Designing a nanobody against a Bacillaceae helix-turn-helix transcriptional regulator

Target sequence: MNLKCNLKWLIPKSGKNQNEIANQMGVSKQMFSNWVSGRNYMRVDKAYKLAKILNVKVDDLYEEIDITDISK

Starting nanobody, numbered sequentially along the chain: QVQLQESGGGLVQAGDSLRLSCAASGRLSDLSAVGWFRQAPGKEREFVAASLSSTLYADSVKGRFTISRNNAKNTVYLQMNSLKPEDTAVYYCVATTYSDVDDNGDADDGEYWGQGTQVTVSS

Computed backbone of the complex, before any changes:
Amino acid sequence: MNLKCNLKWLIPKSGKNQNEIANQMGVSKQMFSNWVSGRNYMRVDKAYKLAKILNVKVDDLYEEIDITDISK
Amino acid sequence: QVQLQESGGGLVQAGDSLRLSCAASGRLSDLSAVGWFRQAPGKEREFVAASLSSTLYADSVKGRFTISRNNAKNTVYLQMNSLKPEDTAVYYCVATTYSDVDDNGDADDGEYWGQGTQVTVSS
């Protein structure tokens, strides 16, 4: 299963600073940046914490990629 | 490489409507998301709207702006109603692509920006 990360859109929508969010999450700026870029996935506990900080649902953080839809 | 071209900006009066267009090179179905940001002079760029699997809006535009797609024309629209002077900005079309993991570690290069279109709302 491939997931795309929506943080590039959700963080600016929240109006919050990315480094402030990383601090609230208790993670390094590099680790948080790797989540935003899609290099790494969050553990599920981190995803729930981040969703609360951004006032969104966990399902908003990631979307399943459907390979058949993108191959057309 | 995705290229984005905005159009539809201009000078309008408060209360007017305006529709921005963003033409994408390639197919819209190849983009994981498209959306709009804006930047007023002397201010930081701010989020306006995005079309993911659902639609997202900044609180300042919710209820007034609507994002939509026309896949046959490879075009994304931003319908802006009840415009206010505070909406004056350069509006940028932004897209992300589905990243294929590659061996050289450039997976985060899937974000593309248009050149921007000026919207000016006079009182």
């Amino acid at each position: 299963m491939n997931l795309k990360c929506n943080l590039k859109w959700l963080i600016p929508k929240s109006g919050k600073n990315q480094n402030e969010i990383a601090n609230q999450m208790g993670v390094s700026k590099q680790m948080f940046s790797n989540w935003v870029s899609g290099r790494n996935y969050m553990r599920v506990d981190k995803a729930y914490k981040l969703a609360k900080i951004l006032n969104v649902k966990v399902d908003d953080l990631y979307e399943e990629i459907d390979i058949t839809d993108i191959s057309k | 490489q995705v290229q984005l071209q905005e159009s539809g900006g201009g000078l309008v009066q408060a209360g007017d409507s305006l529709r921005l267009s963003c033409a994408a090179s390639g197919r819209l179905s190849d983009l994981s998301a498209v959306g709009w940001f804006r930047q007023a002079p002397g201010k930081e760029r701010e989020f306006v709207a995005a079309s993911l699997s659902s639609t997202l809006y900044a609180d300042s535009v919710k209820g007034r702006f609507t994002i939509s797609r026309n896949n046959a024309k490879n075009t994304v629209y931003l319908q802006m109603n009840s415009l206010k002077p505070e909406d004056t900005a350069v509006y940028y079309c932004v897209a992300t692509t589905y990243s294929d993991v590659d061996d050289n570690g450039d997976a985060d290069d899937g974000e593309y920006w248009g050149q921007g279109t000026q919207v000016t709302v006079s009182s």

All structures and effects here are computed, not measured: each outcome comes from comparing how a structure predictor rates the interfaces.

1. Q: What does D30S/A33G/V34M/Y98F, in CDR1 and CDR3, do to the starting design? A: It scores above it and becomes the incumbent. F98 keeps the tyrosine's contacts with target K4 and I65 and adds N2, while binder D109 gains a backbone hydrogen bond to target K8. G33 largely gives up contact with target W9, M34 only grazes it, and S30 has no lasting partner. No single substitution can be credited.

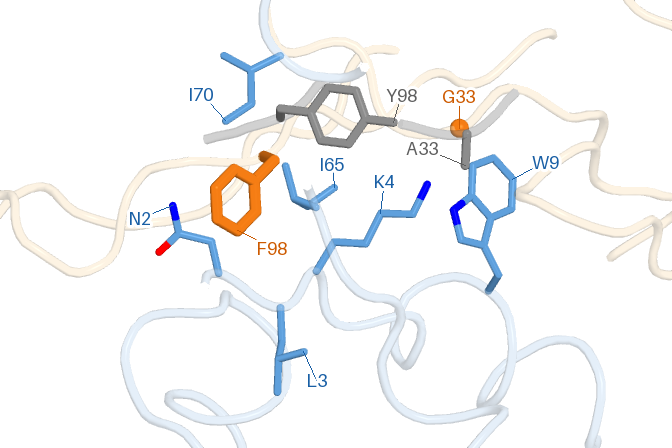
Y98F and A33G near target K4, W9 and I65, with old side chains gray, new ones orange and target residues blue. Only one of the repeated predictions is pictured each time, with dashes for its possible hydrogen bonds; the text counts only contacts that most of the models share.

2. Q: How does Y57G/V94I/F98L/D109K, in CDR2 and CDR3, compare? A: Predicted affinity is lower. The smaller L98 retains target I65 but loses N2 and K4. K109 lets go of target S37, and as the binder moves, its D108 loses a salt bridge to target R39. Reversing a charge near these basic residues may hurt.

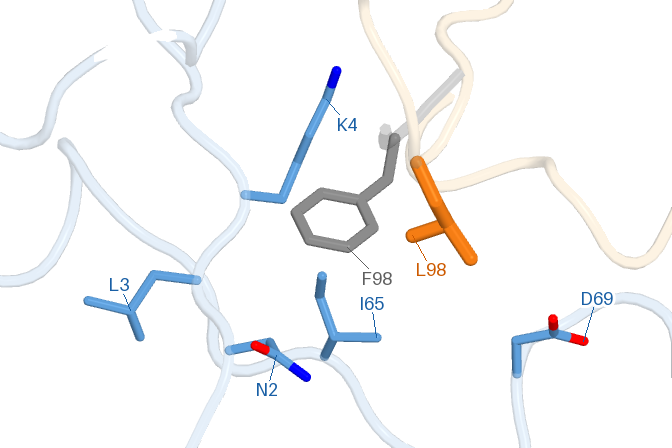
F98L beside target N2, K4 and I65.

3. Q: What about L52M/G105N, in CDR2 and CDR3? A: It scores far below the incumbent. L52 lay against target N6 and W9, and G105 brushed target R39. The candidate cannot be placed reliably, so its contacts offer no explanation.

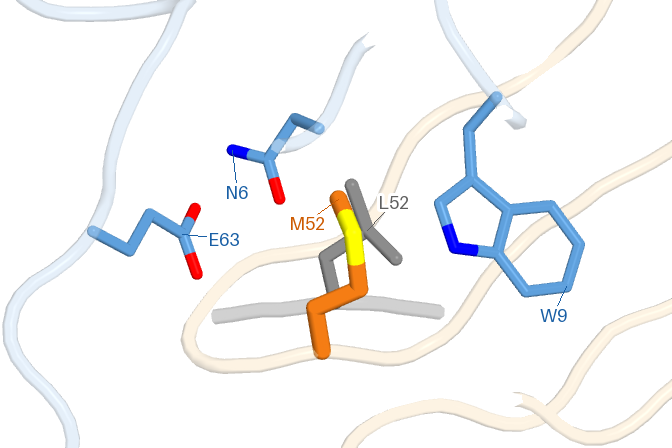
L52M near target N6, W9 and E63.

4. Q: What follows from S29G/G35L/L52F/Y57N, in CDR1 and CDR2? A: This is expected to be a much weaker binder. Its placement is uncertain, but positions 35 and 52 both bordered target W9, where larger side chains might crowd the indole ring.

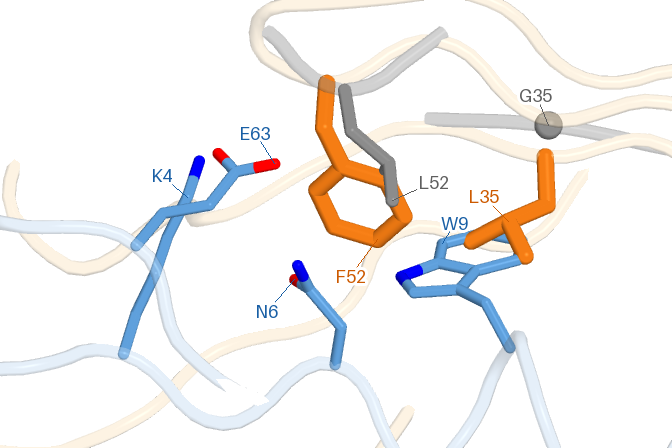
L52F and G35L near target N6 and W9, with the candidate overlaid on the earlier pose.

5. Q: How does A50L/L56Y/G110D/E111Q, in CDR2 and CDR3, fare? A: It is predicted to weaken binding greatly, and no dependable arrangement emerges. A50 rested against target W9, and L56 against target L10 and K13. Both replacements are bulkier and may not fit.

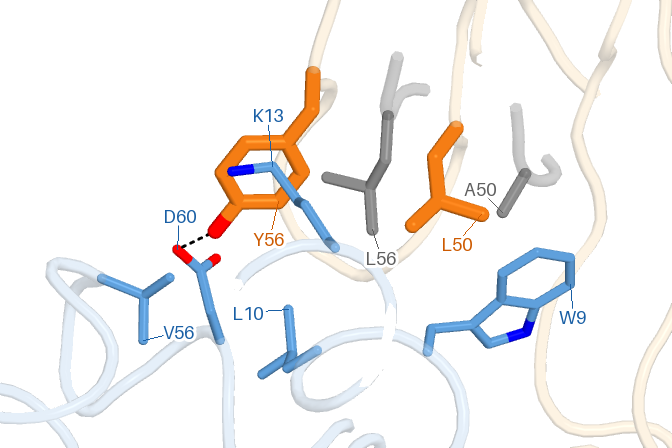
L56Y and A50L near target W9, L10 and K13.

6. Q: And G35T/Y57R, in CDR1 and CDR2? A: Predicted affinity is far lower, with no trustworthy pose. G35 only skimmed target W9, and Y57 target K13. Perhaps position 35 has no room for a side chain, but both of its replacements came with a change at 57.

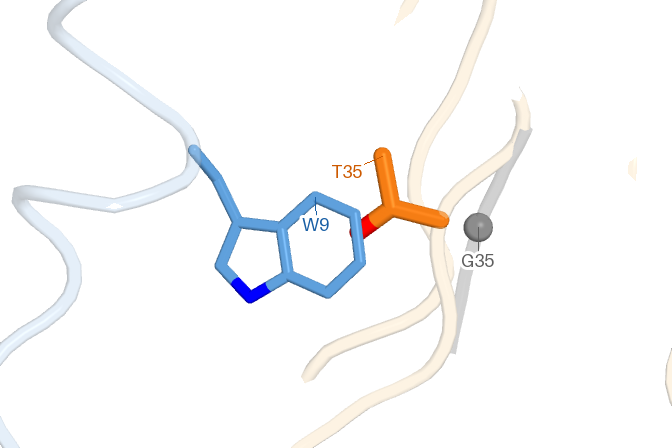
G35T near target W9, with the candidate overlaid on the earlier pose.

7. Q: What happens with M34A/E111A, in CDR1 and CDR3? A: It scores below the incumbent. Both residues were marginal contacts, with target W9 and K8 respectively, so the effect may be indirect. The binder resettles, gaining bonds from T97 and D100 to target K4 but losing D108's hold on target S37 and R39.

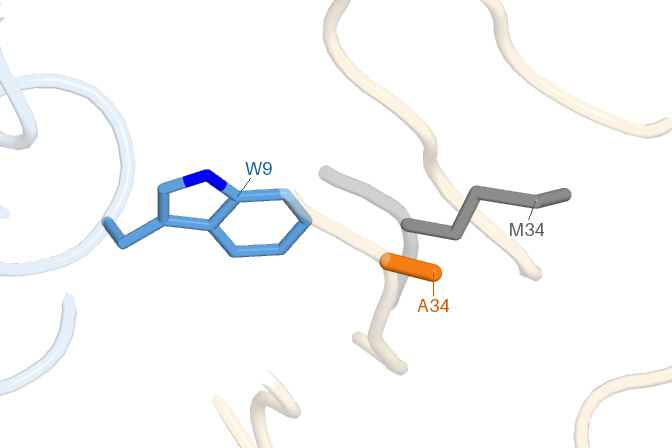
M34A beside target W9.

8. Q: What does S29W/S53F/V101Y/A107Q, spanning all three CDRs, do? A: It is expected to reduce affinity sharply. Every side chain grows, and phenylalanine lacks the hydroxyl with which S53 could hydrogen-bond to target E63. Without a credible pose, the cause stays open.

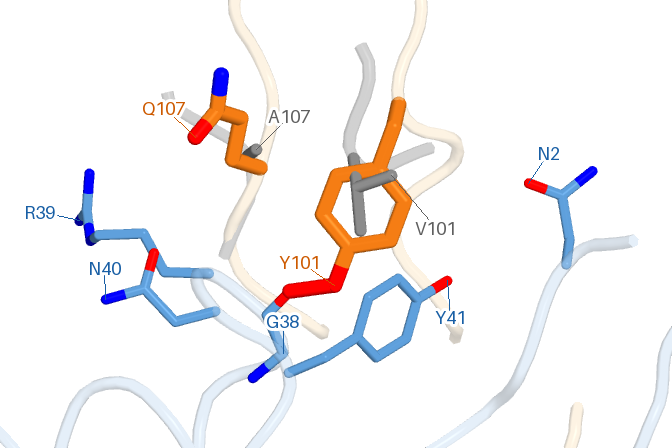
V101Y and A107Q near target G38, R39 and Y41.

9. Q: Where does L28I/G110I, in CDR1 and CDR3, stand? A: It is expected to enhance affinity and is the new incumbent. I110 leans on target K8, whose long aliphatic stem suits a hydrophobic neighbour, where glycine hardly reached. The binder repositions: D103 forms a salt bridge with target K8 and meets S37, and T97's backbone bonds to target K4, though S32, F98 and D108 shed contacts. I28 stays off the target, making I110 the likelier contributor.

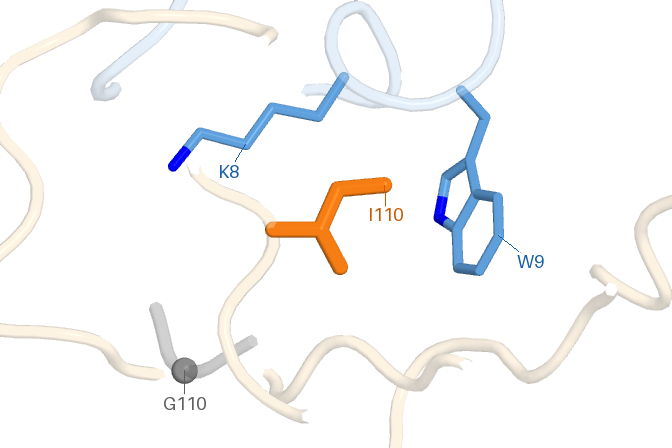
G110I near target K8 and W9, with the old binder overlaid on the new pose.

10. Q: What is the effect of A95N/A107Y in CDR3? A: The candidate scores far below the incumbent. A107 nestled against target K8 and I11, its backbone bonded to Q18; Y107 sits instead by target L3 and I65. N95 loses a faint touch on target W9, and the D103 salt bridge goes. Tyrosine may be too large for alanine's niche.

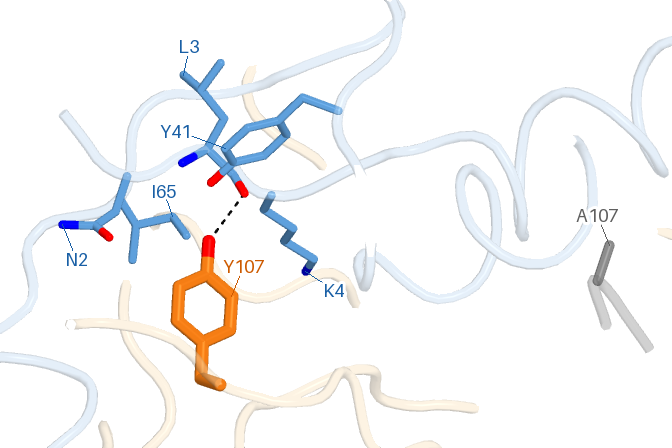
A107Y near target L3 and I65, with the old binder overlaid on the new pose.

11. Q: How does M34Y/I110E, in CDR1 and CDR3, perform? A: Predicted affinity falls steeply. Y34 remains peripheral to target W9. Despite its complementary charge, E110 scarcely meets target K8, and in the altered pose binder D103 loses that lysine too. Position 110 seems better served by a hydrophobic side chain.

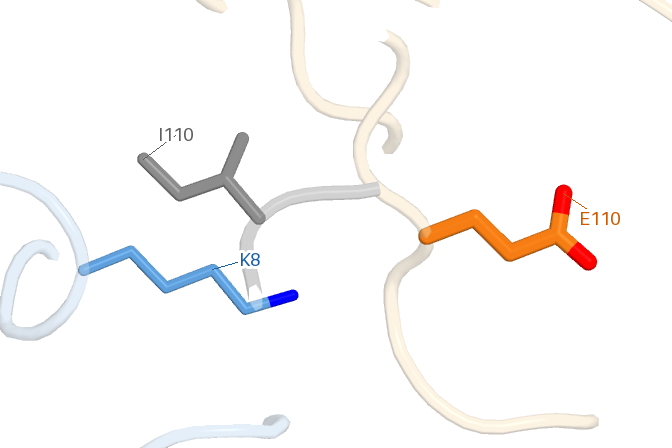
I110E beside target K8, with the old binder overlaid on the new pose.

12. Q: What comes of R27L/S32Y/A107H/I110Q, in CDR1 and CDR3? A: A much weaker binder is expected. Y32 gains contact with target K4, E63 and I65, while L27 finds no partner. H107 leaves its niche for target G38, and Q110 and D103 both release target K8. The CDR3 losses probably outweigh the gains.

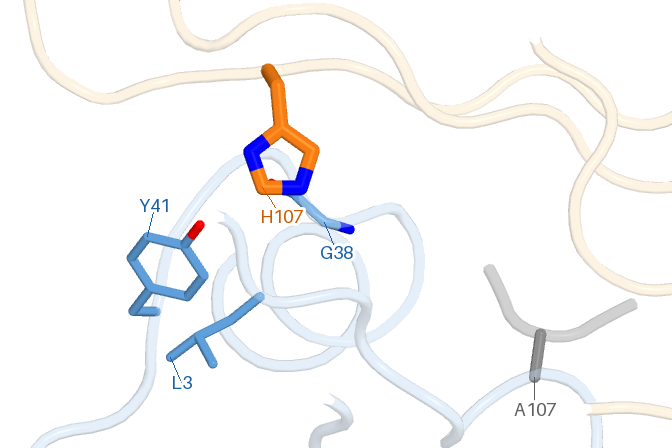
A107H near target G38 and Y41, with the old binder overlaid on the new pose.

13. Q: What about D106K/E111Y in CDR3? A: It is predicted to weaken binding substantially. Y111 acquires contact with target K8, but position 106 drifts from target K8, Q18 and V36 toward R39, and the D103 salt bridge breaks. A positive charge may be unwelcome near K8.

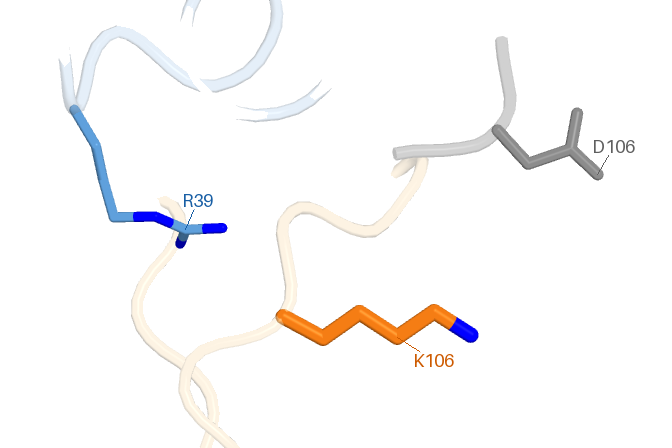
D106K beside target R39, with the old binder overlaid on the new pose.

14. Q: How does S99E/G105L in CDR3 compare? A: It scores far below the incumbent and has no reliable placement. S99 lacked a lasting partner, whereas G105's backbone bonded to target Q18 and S33. Leucine may disallow a turn that glycine can make.

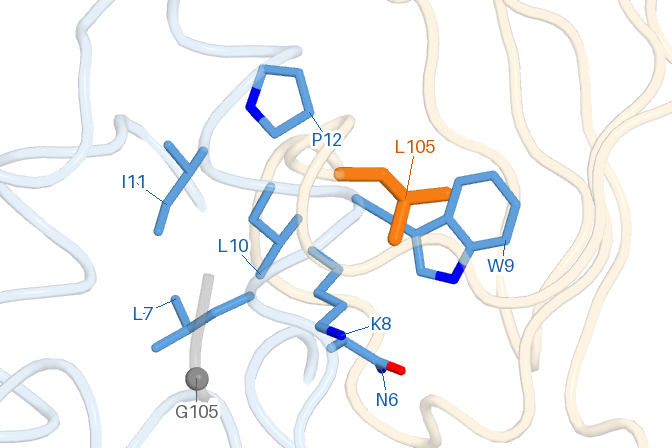
G105L near target K8, W9 and P12, with the candidate overlaid on the earlier pose.

15. Q: What does S53R/D103G/G105P/A107V, in CDR2 and CDR3, bring? A: Predicted affinity is much lower. R53 keeps a backbone bond to target E63 and reaches E64. However, positions 103, 105 and 107 all disengage, giving up their bonds to target K8, Q18 and S33, and binder I110 leaves K8.

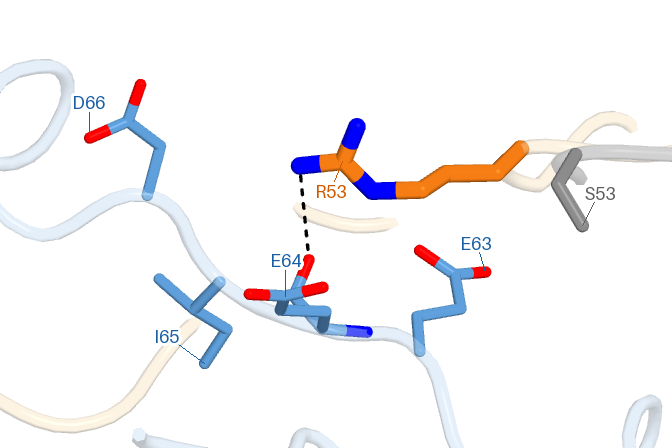
S53R near target E63 and E64.

16. Q: And D103G/G105P alone? A: This pair is also expected to reduce affinity greatly, so it suffices for a large loss. The pose is unresolved, but G103 has no carboxylate for target K8, and proline stiffens the backbone and removes its amide hydrogen.

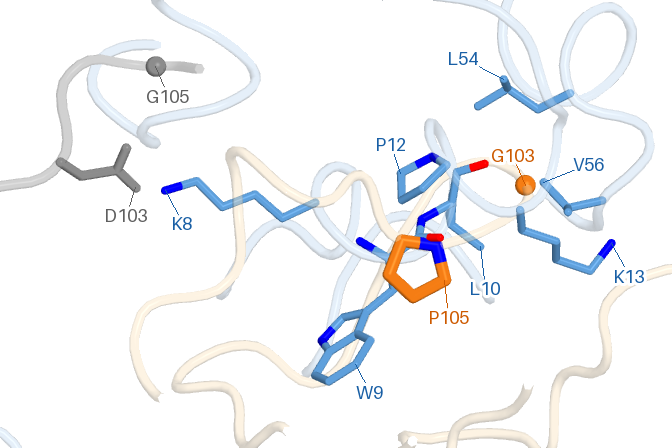
D103G and G105P near target K8, W9 and P12, with the candidate overlaid on the earlier pose.

17. Q: What happens with S99V/G105S in CDR3? A: It scores far below the incumbent. Position 99 still has no partner, S105 loses the bonds to target Q18 and S33, and binder D103 and A107 come away from target K8. Even a small side chain at 105 appears to disturb the loop.

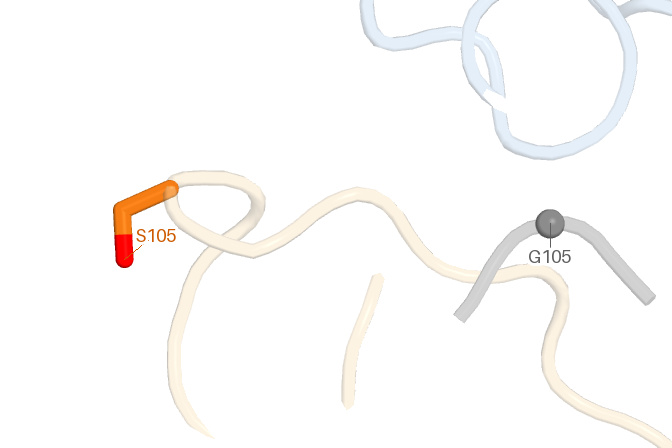
G105S, with the old binder overlaid on the new pose and no target residue close enough to draw.

18. Q: How does S32Y/F98Y, in CDR1 and CDR3, fare? A: It is predicted to strengthen binding and becomes the incumbent. Where serine only brushed target K4, Y32 lies against K4 and E63 and hydrogen-bonds to N6 and E63, a site that seems to suit a ring with a polar tip. Y98, the original residue, keeps target I65 and adds D69 and a backbone bond to K4. Binder A107 and I110 loosen from target K8. S32Y also appeared in candidate 12, suggesting that other substitutions drove that loss.

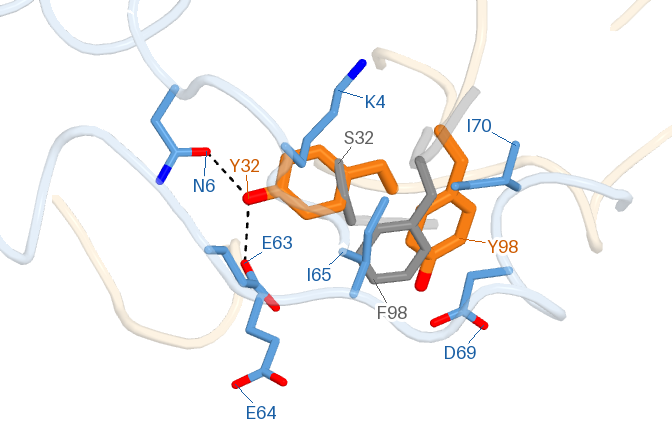
F98Y and S32Y near target K4, N6, E63, I65 and D69.

Candidate 18 is the best overall. It carries L28I/D30S/S32Y/A33G/V34M/G110I, has a confidently modelled interface and scores far above the start.

Final sequence: QVQLQESGGGLVQAGDSLRLSCAASGRISSLYGMGWFRQAPGKEREFVAASLSSTLYADSVKGRFTISRNNAKNTVYLQMNSLKPEDTAVYYCVATTYSDVDDNGDADDIEYWGQGTQVTVSS

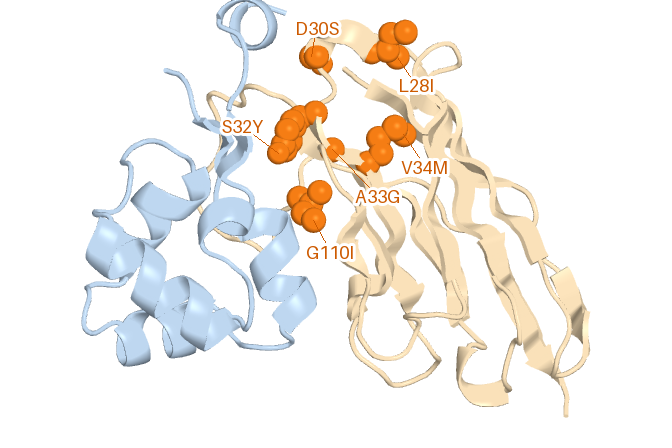
The final complex, target pale blue and binder pale orange, with side chains that differ from the start as orange spheres.

The predictions favor a largely hydrophobic cradle for target W9, made of binder F37, A50, L52, V94 and T96, with F47 and L56 covering the neighbouring target L10, P12 and K13. Around target K4, N6, E63 and I65, they favor tyrosines at binder 32 and 98 and a hydrogen-bonding serine at 53. For target K8, Q18 and S33, they favor a CDR3 with acidic D103, flexible G105 and small A107, plus isoleucine at 110, although its direct contact fades in the final model.

They disfavor replacing binder G105, enlarging A107, adding bulk at 35, 50 or 52, placing polar residues at 110, and turning D106 or D109 into lysine. Because substitutions always came in groups, these preferences are inferred rather than isolated.